# Reading a nanobody interface on maltodextrin glucosidase, one substitution at a time

The target is maltodextrin glucosidase from *Escherichia coli*, an enzyme that helps break down maltodextrins; the chain used here may be just one domain of it. The binder is a nanobody, a single antibody domain that usually grips its target with three loops, CDR1, CDR2 and CDR3. Residues are numbered straight along each chain as shown, not by an antibody scheme.

Target sequence: MLYAEDNVVVFVRVLNQQRVLVAINRGEACEVVLPASPFLNVAQWQRKEGHGQLTNGILALPAISATVWMN

Starting design: QVQLQESGGGLVQAGGSLRLSCAASGSTDGPVLTGWYRQAPGKEREFVAAITRDGRTAYADSVKGRFTISRDNAKNTVYLQMNSLKPEDTAVYYCAVRLRPFRPSNYWGQGTQVTVSS

Predicted starting complex, target first:
Amino acid sequence: MLYAEDNVVVFVRVLNQQRVLVAINRGEACEVVLPASPFLNVAQWQRKEGHGQLTNGILALPAISATVWMN
Amino acid sequence: QVQLQESGGGLVQAGGSLRLSCAASGSTDGPVLTGWYRQAPGKEREFVAAITRDGRTAYADSVKGRFTISRDNAKNTVYLQMNSLKPEDTAVYYCAVRLRPFRPSNYWGQGTQVTVSS
């Protein structure tokens, strides 16, 4: 669990040597800054579901959304 | 206790430029993240650009290459330089700040209207 507050949950799981980052926003559009970590700040997260953006450790999450990235 | 003052909106012809400003006051340290959002009539508020206190930036795909976010730490002010404006950029632009790195609650400004005529 990387982040859990009111309307936003962000977490990472490892599945078959892949990292899966999930961000769920149940509120209005918002931005979250990920912790500085080599585990999180990899060069290429591939968005597999949803419409959130992840750039330079900044997650931009649409209102009422779920976004999944893999690496 | 953070007060946001947005400015720089207005009416501009397509292809033109505007510079929006967001001045934050009421804190001895600047926000950890400042962002710009916009809302066109009948649409959801959407992300435009953000900058961290240490200068990292992010942009929505629709504005990359045309908009530039920057900050002036001495004035505790964040700017959004909007170039090559298009009618679809017409919206109310909102500044939002985060004071803490892991809290999604934003303090929002009241918005500034940007209107791009063809």

Every pose and every outcome below is computed, from predicted structures scored at the binding interface, and nothing has been measured. The starting design has no reliable placement on the target, so its contacts can't be read residue by residue. Each trial is compared with the parent, meaning the best design so far, and the starting design is the first parent.

Trial 1. With threonine 52 to serine and arginine 56 to serine in CDR2, and phenylalanine 102 to tyrosine in CDR3, the predicted association of the binder with the target seems to deteriorate. The parent is unchanged. Serine 52 keeps a hydroxyl but loses a methyl group, serine 56 gives up a long, positively charged side chain, and tyrosine 102 adds a hydroxyl to an aromatic ring. Neither version is placed reliably, so no contact explains the drop. Losing the charge at 56 may contribute, since the target chain has several acidic residues, but the three changes can't be separated.

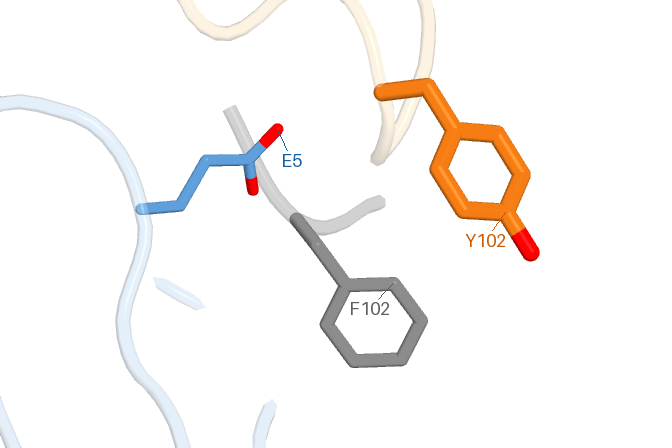
Threonine 52 to serine, arginine 56 to serine and phenylalanine 102 to tyrosine were made together; this close-up shows position 102, with the old side chain gray, the new one orange and the target's Glu5 blue, the old binder laid onto the new pose. Here and below, any dashes link polar atoms that lie close in one sampled model; a bond that most other predictions lack is treated as absent in the text.

Trial 2. Adding glycine 35 to aspartate at the end of CDR1, with phenylalanine 102 to tyrosine and proline 104 to tyrosine in CDR3, should make binding weaker, by prediction. The parent stays. Aspartate puts a negative charge where there was no side chain at all, and the CDR3 changes add polar, aromatic bulk. The model settles on no dependable pose before or after. One possible reason is repulsion between the new aspartate and the target's acidic residues, though that rests on charge alone and not on an observed contact.

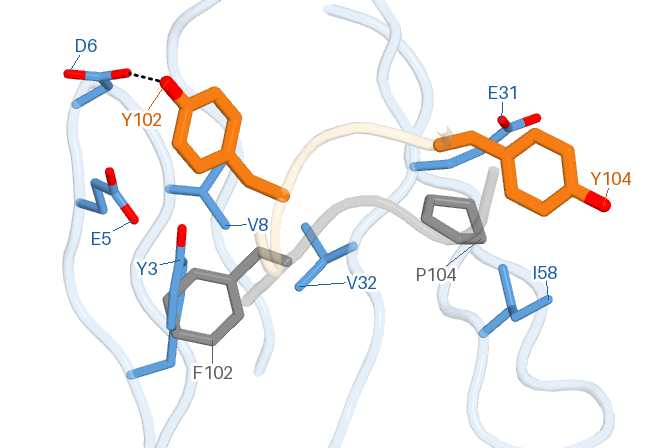
Close-up of phenylalanine 102 to tyrosine and proline 104 to tyrosine, the old binder laid onto the new pose, with target residues including Tyr3, Glu5, Asp6 and Glu31.

Trial 3. The variant with threonine 34 to tyrosine in CDR1 and phenylalanine 102 to methionine in CDR3 is predicted to be affinity-preserving, about level with the parent, which is kept. Tyrosine 34 is much larger and aromatic, while methionine 102 stays hydrophobic but gives up the ring. The binder's position remains uncertain in both versions, so the contacts can't say whether the two changes are each harmless or offset each other.

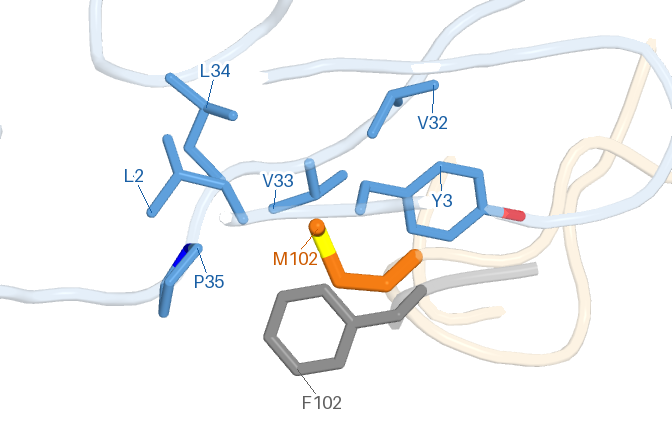
Close-up of phenylalanine 102 to methionine, with target residues including Tyr3, Val32, Val33 and Leu34.

Trial 4. With alanine 58 to glutamine in CDR2 and arginine 98 to tyrosine in CDR3, the binder is predicted to hold the target more loosely than the parent does, and neither change is carried forward. Glutamine 58 is longer and polar where alanine is small. Tyrosine 98 replaces a positive charge with an aromatic ring. With no trustworthy placement on either side, the result has no contact-level explanation; the lost charge is one candidate, the added length at 58 another.

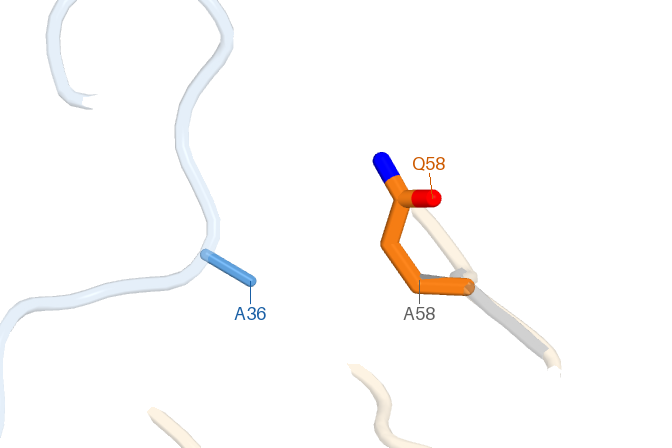
Close-up of alanine 58 to glutamine, the old binder laid onto the new pose, with the target's Ala36.

Trial 5. Incorporating leucine 33 to valine and threonine 34 to isoleucine, neighbors in CDR1, is not expected to alter affinity, and the parent remains. Valine is a slightly smaller hydrophobic residue than leucine, while isoleucine swaps threonine's hydroxyl for more hydrocarbon. The first change is mild and the second removes polarity. Since the pose is still unresolved, it is unclear whether either side chain meets the target.

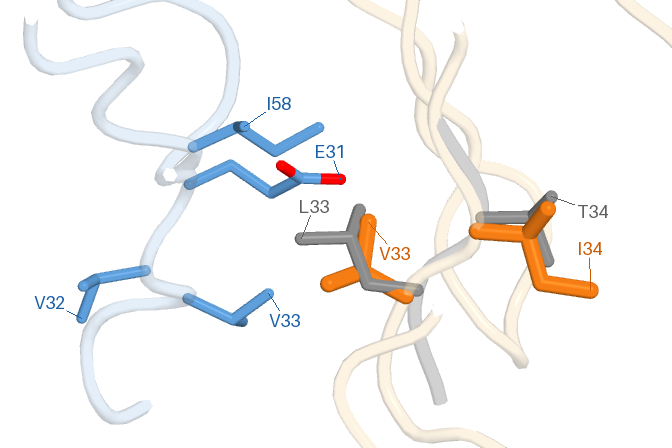
Close-up of leucine 33 to valine and threonine 34 to isoleucine, with the target's Glu31, Val32, Val33 and Ile58.

Trial 6. With glycine 35 to glutamate in CDR1 and alanine 50 to glycine at the start of CDR2, the modelled association seems to deteriorate, so the parent holds its place. Glutamate 35, like the aspartate tried there earlier, brings in a negative charge, and glycine 50 removes a small methyl side chain. No contacts can be assigned with confidence. Charge repulsion from an acidic target would fit both acidic variants at 35, but each was tested alongside other changes.

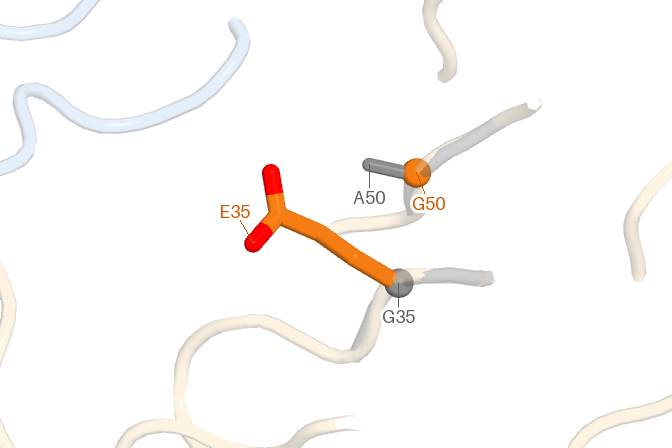
Close-up of glycine 35 to glutamate and alanine 50 to glycine, the old binder laid onto the new pose, with no target residue close enough to be drawn.

Trial 7. Adding leucine 33 to isoleucine in CDR1, alanine 58 to leucine in CDR2 and proline 104 to asparagine in CDR3 should make binding weaker, according to the prediction, and the parent is retained. Isoleucine 33 barely changes size or character. Leucine 58 is a bulkier hydrophobic residue than alanine, and asparagine 104 trades a rigid ring for a polar amide. The larger changes at 58 and 104 are the likelier sources of trouble, but without a settled pose that is only a guess.

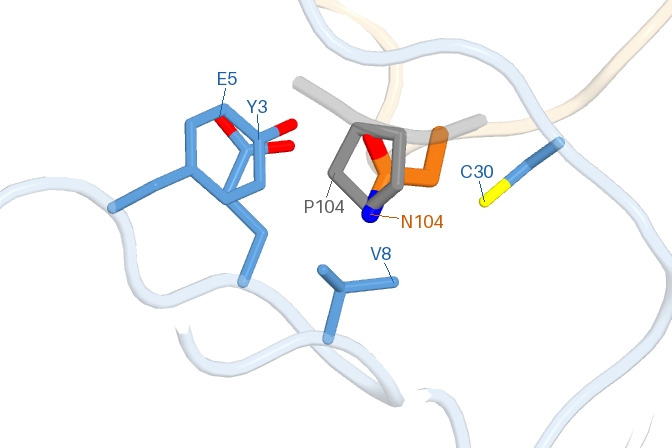
Close-up of proline 104 to asparagine, with the target's Tyr3, Glu5, Val8 and Cys30.

Trial 8. The variant with threonine 52 to isoleucine in CDR2, and phenylalanine 102 to tryptophan and proline 104 to tryptophan in CDR3, is predicted to be affinity-lowering, and the parent carries on. All three changes add hydrophobic surface, and two large aromatic rings now sit close together in the third loop. The extra bulk may be hard to accommodate. The predicted placement is too uncertain to show where a clash or a lost contact would be.

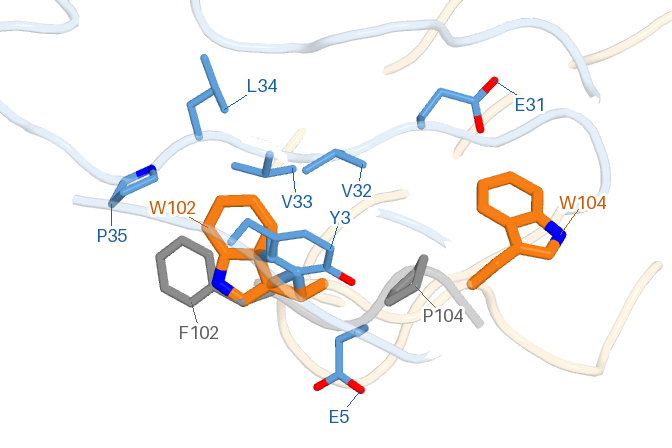
Close-up of phenylalanine 102 to tryptophan and proline 104 to tryptophan, with target residues including Tyr3, Glu5, Glu31 and Val33.

Trial 9. With threonine 57 to asparagine and tyrosine 59 to methionine in CDR2, and proline 101 to leucine in CDR3, the binder is predicted to hold the target much as the parent does, and the parent is kept. Asparagine stays polar, methionine loses tyrosine's ring and hydroxyl, and leucine replaces a rigid ring with a flexible hydrophobic chain. That is a fair amount of altered chemistry for little net effect, and the unresolved pose gives no reason for it.

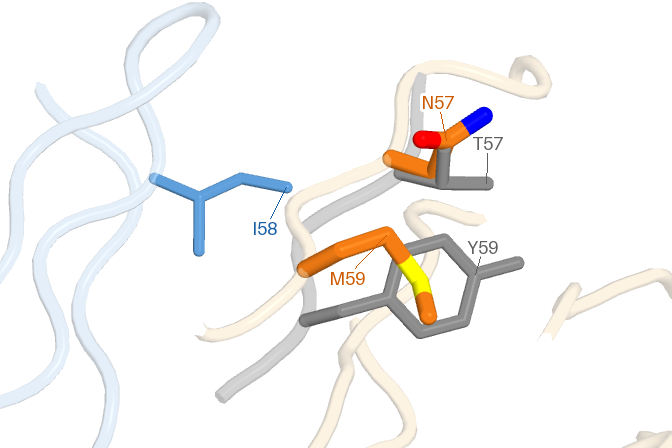
Close-up of threonine 57 to asparagine and tyrosine 59 to methionine, with the target's Ile58.

Trial 10. Incorporating leucine 33 to arginine in CDR1 and arginine 98 to asparagine in CDR3 is not expected to alter affinity, so nothing is carried forward. One position gains a positive charge and the other loses one, which leaves the binder's net charge where it was. That balance may matter, but no dependable contacts exist to test the idea.

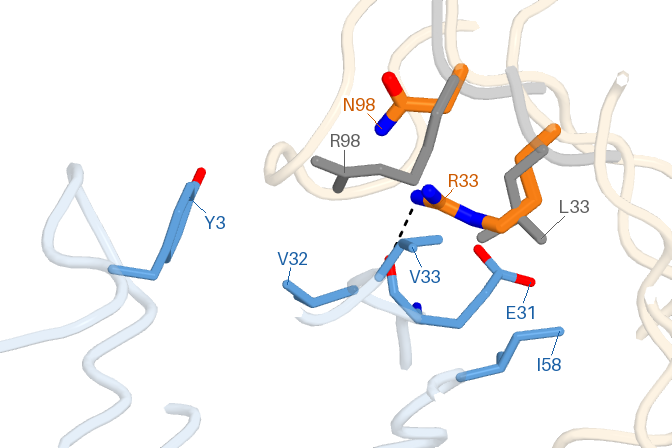
Close-up of leucine 33 to arginine and arginine 98 to asparagine, with target residues including Tyr3, Glu31, Val33 and Ile58.

Trial 11. With tyrosine 59 to histidine in CDR2 and asparagine 106 to arginine near the end of CDR3, the predicted association seems to improve, and this variant becomes the new parent. The binder now has a readable pose. Arginine 106 forms salt bridges with the target's Glu28 and Glu31, hydrogen bonds to the backbone of Ala29 and rests against Cys30. Histidine 59 hydrogen bonds to the target's Gln53 through its own backbone, not its side chain. A positive charge between two acids is a natural fit, which probably makes arginine 106 important, though the pair was never split.

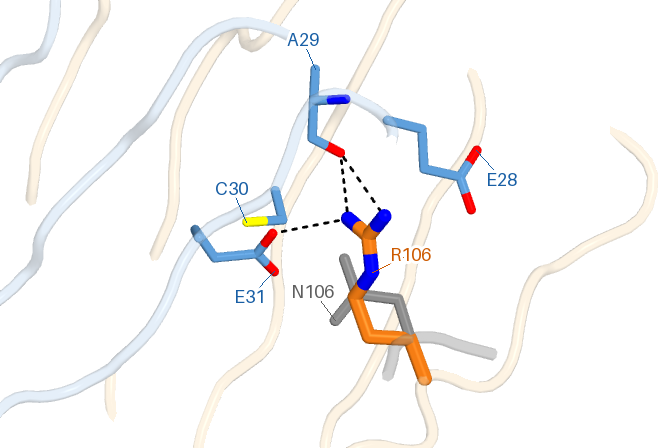
Close-up of asparagine 106 to arginine, with the target's Glu28, Ala29, Cys30 and Glu31.

Trial 12. Adding threonine 57 to isoleucine in CDR2, with arginine 98 to tryptophan and arginine 106 to tyrosine in CDR3, should make binding far weaker, by prediction, so the parent from Trial 11 stays. In that parent, threonine 57 makes a backbone hydrogen bond to the target's Asn56. Arginine 98 forms a salt bridge with Glu5 and hydrogen bonds to the backbone of Glu31, while arginine 106 engages Glu28 and Glu31. After the changes the reliable pose is gone. Neither tryptophan nor tyrosine carries the positive charge needed to pair with these acids, which likely accounts for much of the loss.

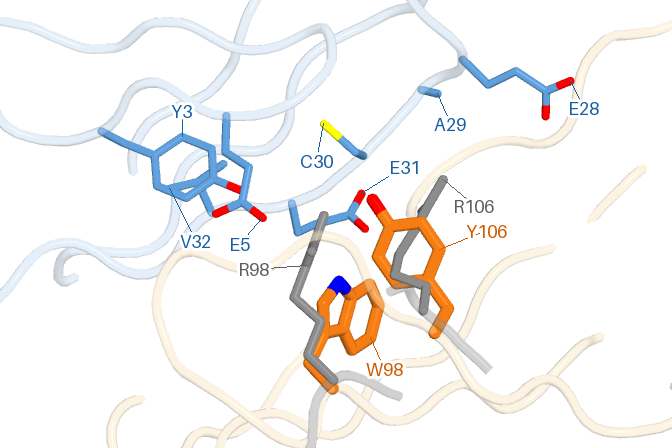
Close-up of arginine 98 to tryptophan and arginine 106 to tyrosine, with target residues including Glu5, Glu28, Cys30 and Glu31.

Trial 13. The variant with leucine 33 to threonine in CDR1 and alanine 58 to asparagine in CDR2 is predicted to be strongly affinity-enhancing, and it becomes the parent. Leucine 33 had lain against the target's Glu31, Val32 and Val33; threonine 33 keeps the contact with Val33 and adds a hydrogen bond to Glu31. Alanine 58 had touched Thr55 and Ile58; asparagine 58 keeps both and gains hydrogen bonds to Gln53 and to the backbone of Ile58. Elsewhere, arginine 98 picks up a salt bridge with Glu31, while aspartate 61 loses a backbone hydrogen bond to Gln53. Small polar side chains appear to suit both spots, adding hydrogen bonds without giving up all the packing.

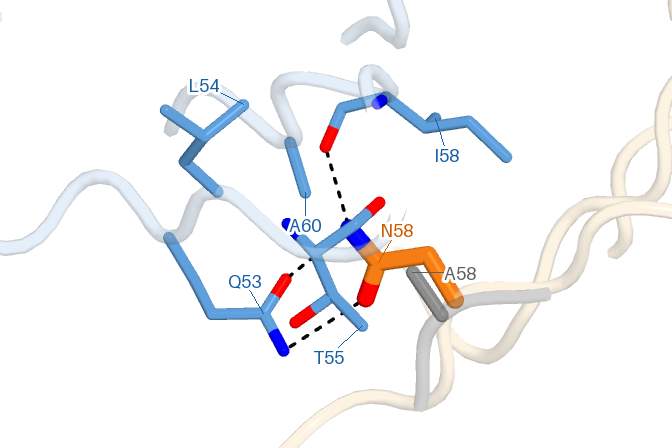
Close-up of alanine 58 to asparagine, with the target's Gln53, Leu54, Thr55, Ile58 and Ala60.

Trial 14. With threonine 33 to valine in CDR1 and threonine 57 to glycine in CDR2, the binder is predicted to hold the target more loosely than its parent, which stays in place. Valine 33 still lies against Glu31 and Val33, but the hydrogen bond to Glu31 disappears, as expected for a side chain with no polar group. Glycine 57 keeps the backbone hydrogen bond to Asn56. Alanine 50 also loses its contact with Glu31, and proline 101 its backbone hydrogen bond to Tyr3. The contacts point toward position 33, without ruling out a part for glycine 57.

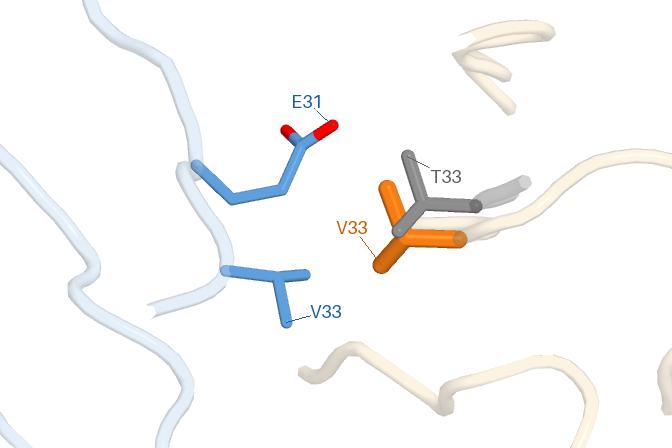
Close-up of threonine 33 to valine, with the target's Glu31 and Val33.

Trial 15. Incorporating alanine 50 to methionine and arginine 56 to tyrosine in CDR2, with phenylalanine 102 to tyrosine in CDR3, is expected to reduce affinity sharply, and the parent from Trial 13 remains. There, alanine 50 sits against Glu31, arginine 56 contacts Asn56 and hydrogen bonds to its backbone, and phenylalanine 102 rests on Tyr3. None of this survives in a dependable pose. Methionine is much larger than alanine and may crowd a tight spot, but the three changes share the blame.

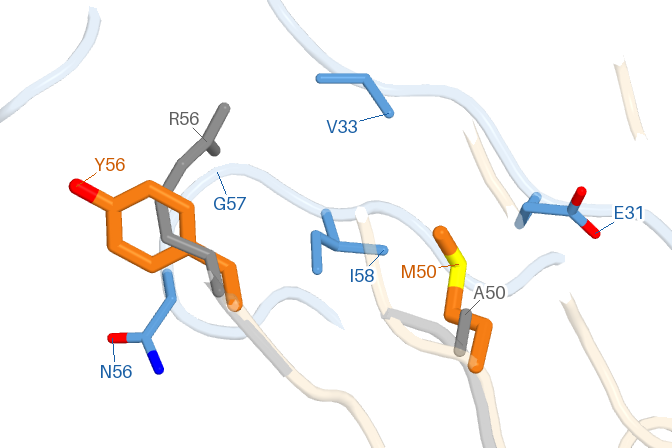
Close-up of alanine 50 to methionine and arginine 56 to tyrosine, with target residues including Glu31, Val33, Asn56 and Ile58.

Trial 16. With glycine 30 to serine and proline 31 to isoleucine in CDR1, and proline 104 to lysine in CDR3, the modelled association seems to improve, and the variant becomes the parent. The contacts give a mixed account. Positions 30 and 31 have no steady contact with the target before or after, and lysine 104 gives up proline's contact with Glu5. Nearby, serine 105 gains a hydrogen bond to Asp6, yet arginine 98 loses its salt bridges with Glu5 and Glu31, and proline 101 its backbone hydrogen bond to Tyr3. On balance, the contacts don't explain the gain.

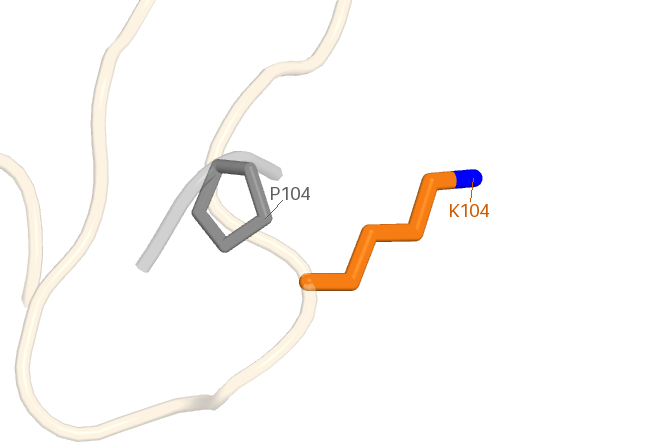
Close-up of proline 104 to lysine, the old binder laid onto the new pose, with no target residue close enough to be drawn.

Trial 17. Adding arginine 56 to lysine, threonine 57 to proline and asparagine 58 to lysine, three consecutive CDR2 residues, should make binding much weaker, by prediction, so the parent from Trial 16 stays. In it, arginine 56 hydrogen bonds to the backbone of Asn56, threonine 57 makes its own backbone hydrogen bond to Asn56, and asparagine 58 bonds to Gln53 and the backbone of Ile58 while touching Thr55. The variant has no reliable pose. Lysine 58 is longer than asparagine and charged, a poor match for these uncharged neighbors, but any of the three could be responsible.

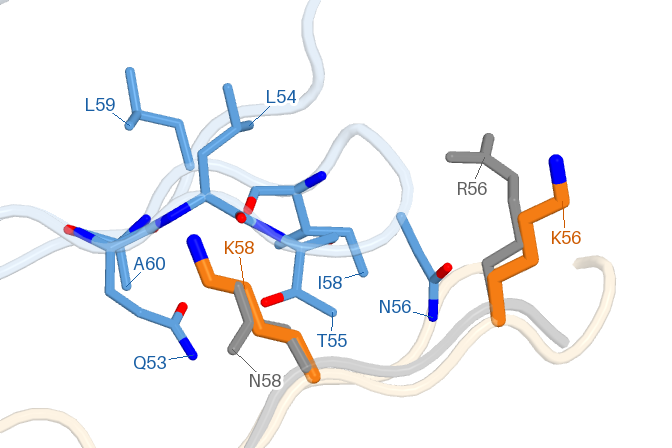
Close-up of arginine 56 to lysine and asparagine 58 to lysine, the variant laid onto the earlier design's pose, with target residues including Gln53, Thr55, Asn56 and Ile58.

Trial 18. The variant with asparagine 58 to phenylalanine in CDR2 and arginine 106 to valine in CDR3 is predicted to be strongly affinity-lowering, and the parent is unchanged. Asparagine 58 supplies the hydrogen bonds to Gln53 and Ile58, and arginine 106 the salt bridge with Glu31 and the contact with Cys30. Phenylalanine and valine are both hydrophobic and can replace neither the hydrogen bonds nor the charge, which fits the loss of a dependable pose.

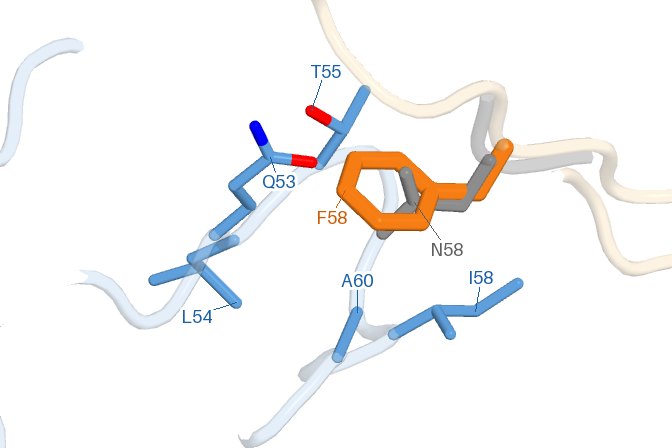
Close-up of asparagine 58 to phenylalanine, with the target's Gln53, Leu54, Thr55, Ile58 and Ala60.

The best design overall is therefore the one from Trial 16, which combines the changes from Trials 11, 13 and 16. It is predicted to be far better than the starting design, with moderate confidence in its interface. Whether it binds in reality is unknown.

Final design: QVQLQESGGGLVQAGGSLRLSCAASGSTDSIVTTGWYRQAPGKEREFVAAITRDGRTNHADSVKGRFTISRDNAKNTVYLQMNSLKPEDTAVYYCAVRLRPFRKSRYWGQGTQVTVSS

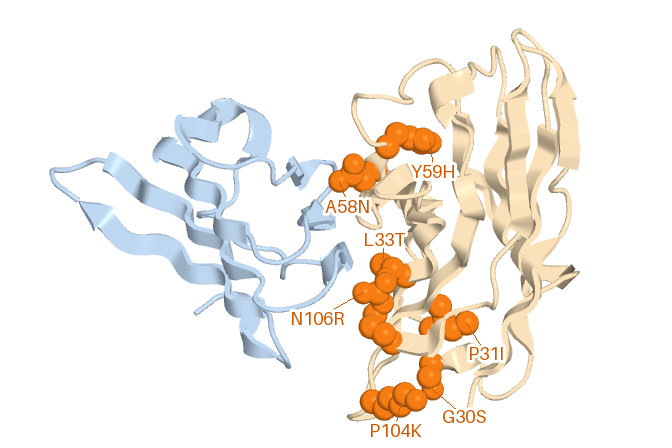
The whole final complex, with the target pale blue, the binder pale orange, and the side chains that differ from the start as orange spheres.

What does this target want from a binder? The predictions favor a positive charge facing its acidic stretch, polar side chains along its Gln53 to Ile58 segment, and restraint with bulk.

Arginine 106 is the clearest charged position. It arrived with the first readable pose, and replacing it with tyrosine or valine, always alongside other changes, went with large predicted losses. Arginine 98 also reaches this region, hydrogen bonding to Tyr3 and the backbone of Glu31 in the final design. Its case is less certain, because asparagine there was neutral in an early pairing.

In CDR2, position 58 favors asparagine: glutamine, leucine, lysine and phenylalanine all appeared in weaker variants, so neither polarity nor size alone is enough. Arginine 56 is best kept, since serine, tyrosine and lysine all came with losses. Threonine 57 works through its backbone, and glycine preserved that contact, so its side chain may matter less. Alanine 50 seems to need to stay small, though glycine did not help either.

In CDR1, position 33 favors threonine, which can both touch the target and hydrogen bond to Glu31; valine in its place lost that bond. Acidic residues at 35 are best avoided, as both came with weaker predictions. In CDR3, phenylalanine 102 is safest left alone, since tyrosine and tryptophan accompanied losses and methionine brought no gain. Lysine 104 belongs to the best design, but its own contribution remains unexplained.

Most of these substitutions were made in groups, so each lesson is a lean, not a rule. The broader habit is worth keeping: match charge to charge, give polar neighbors a polar partner of the right size, and be wary of adding bulk to a contact that is already close.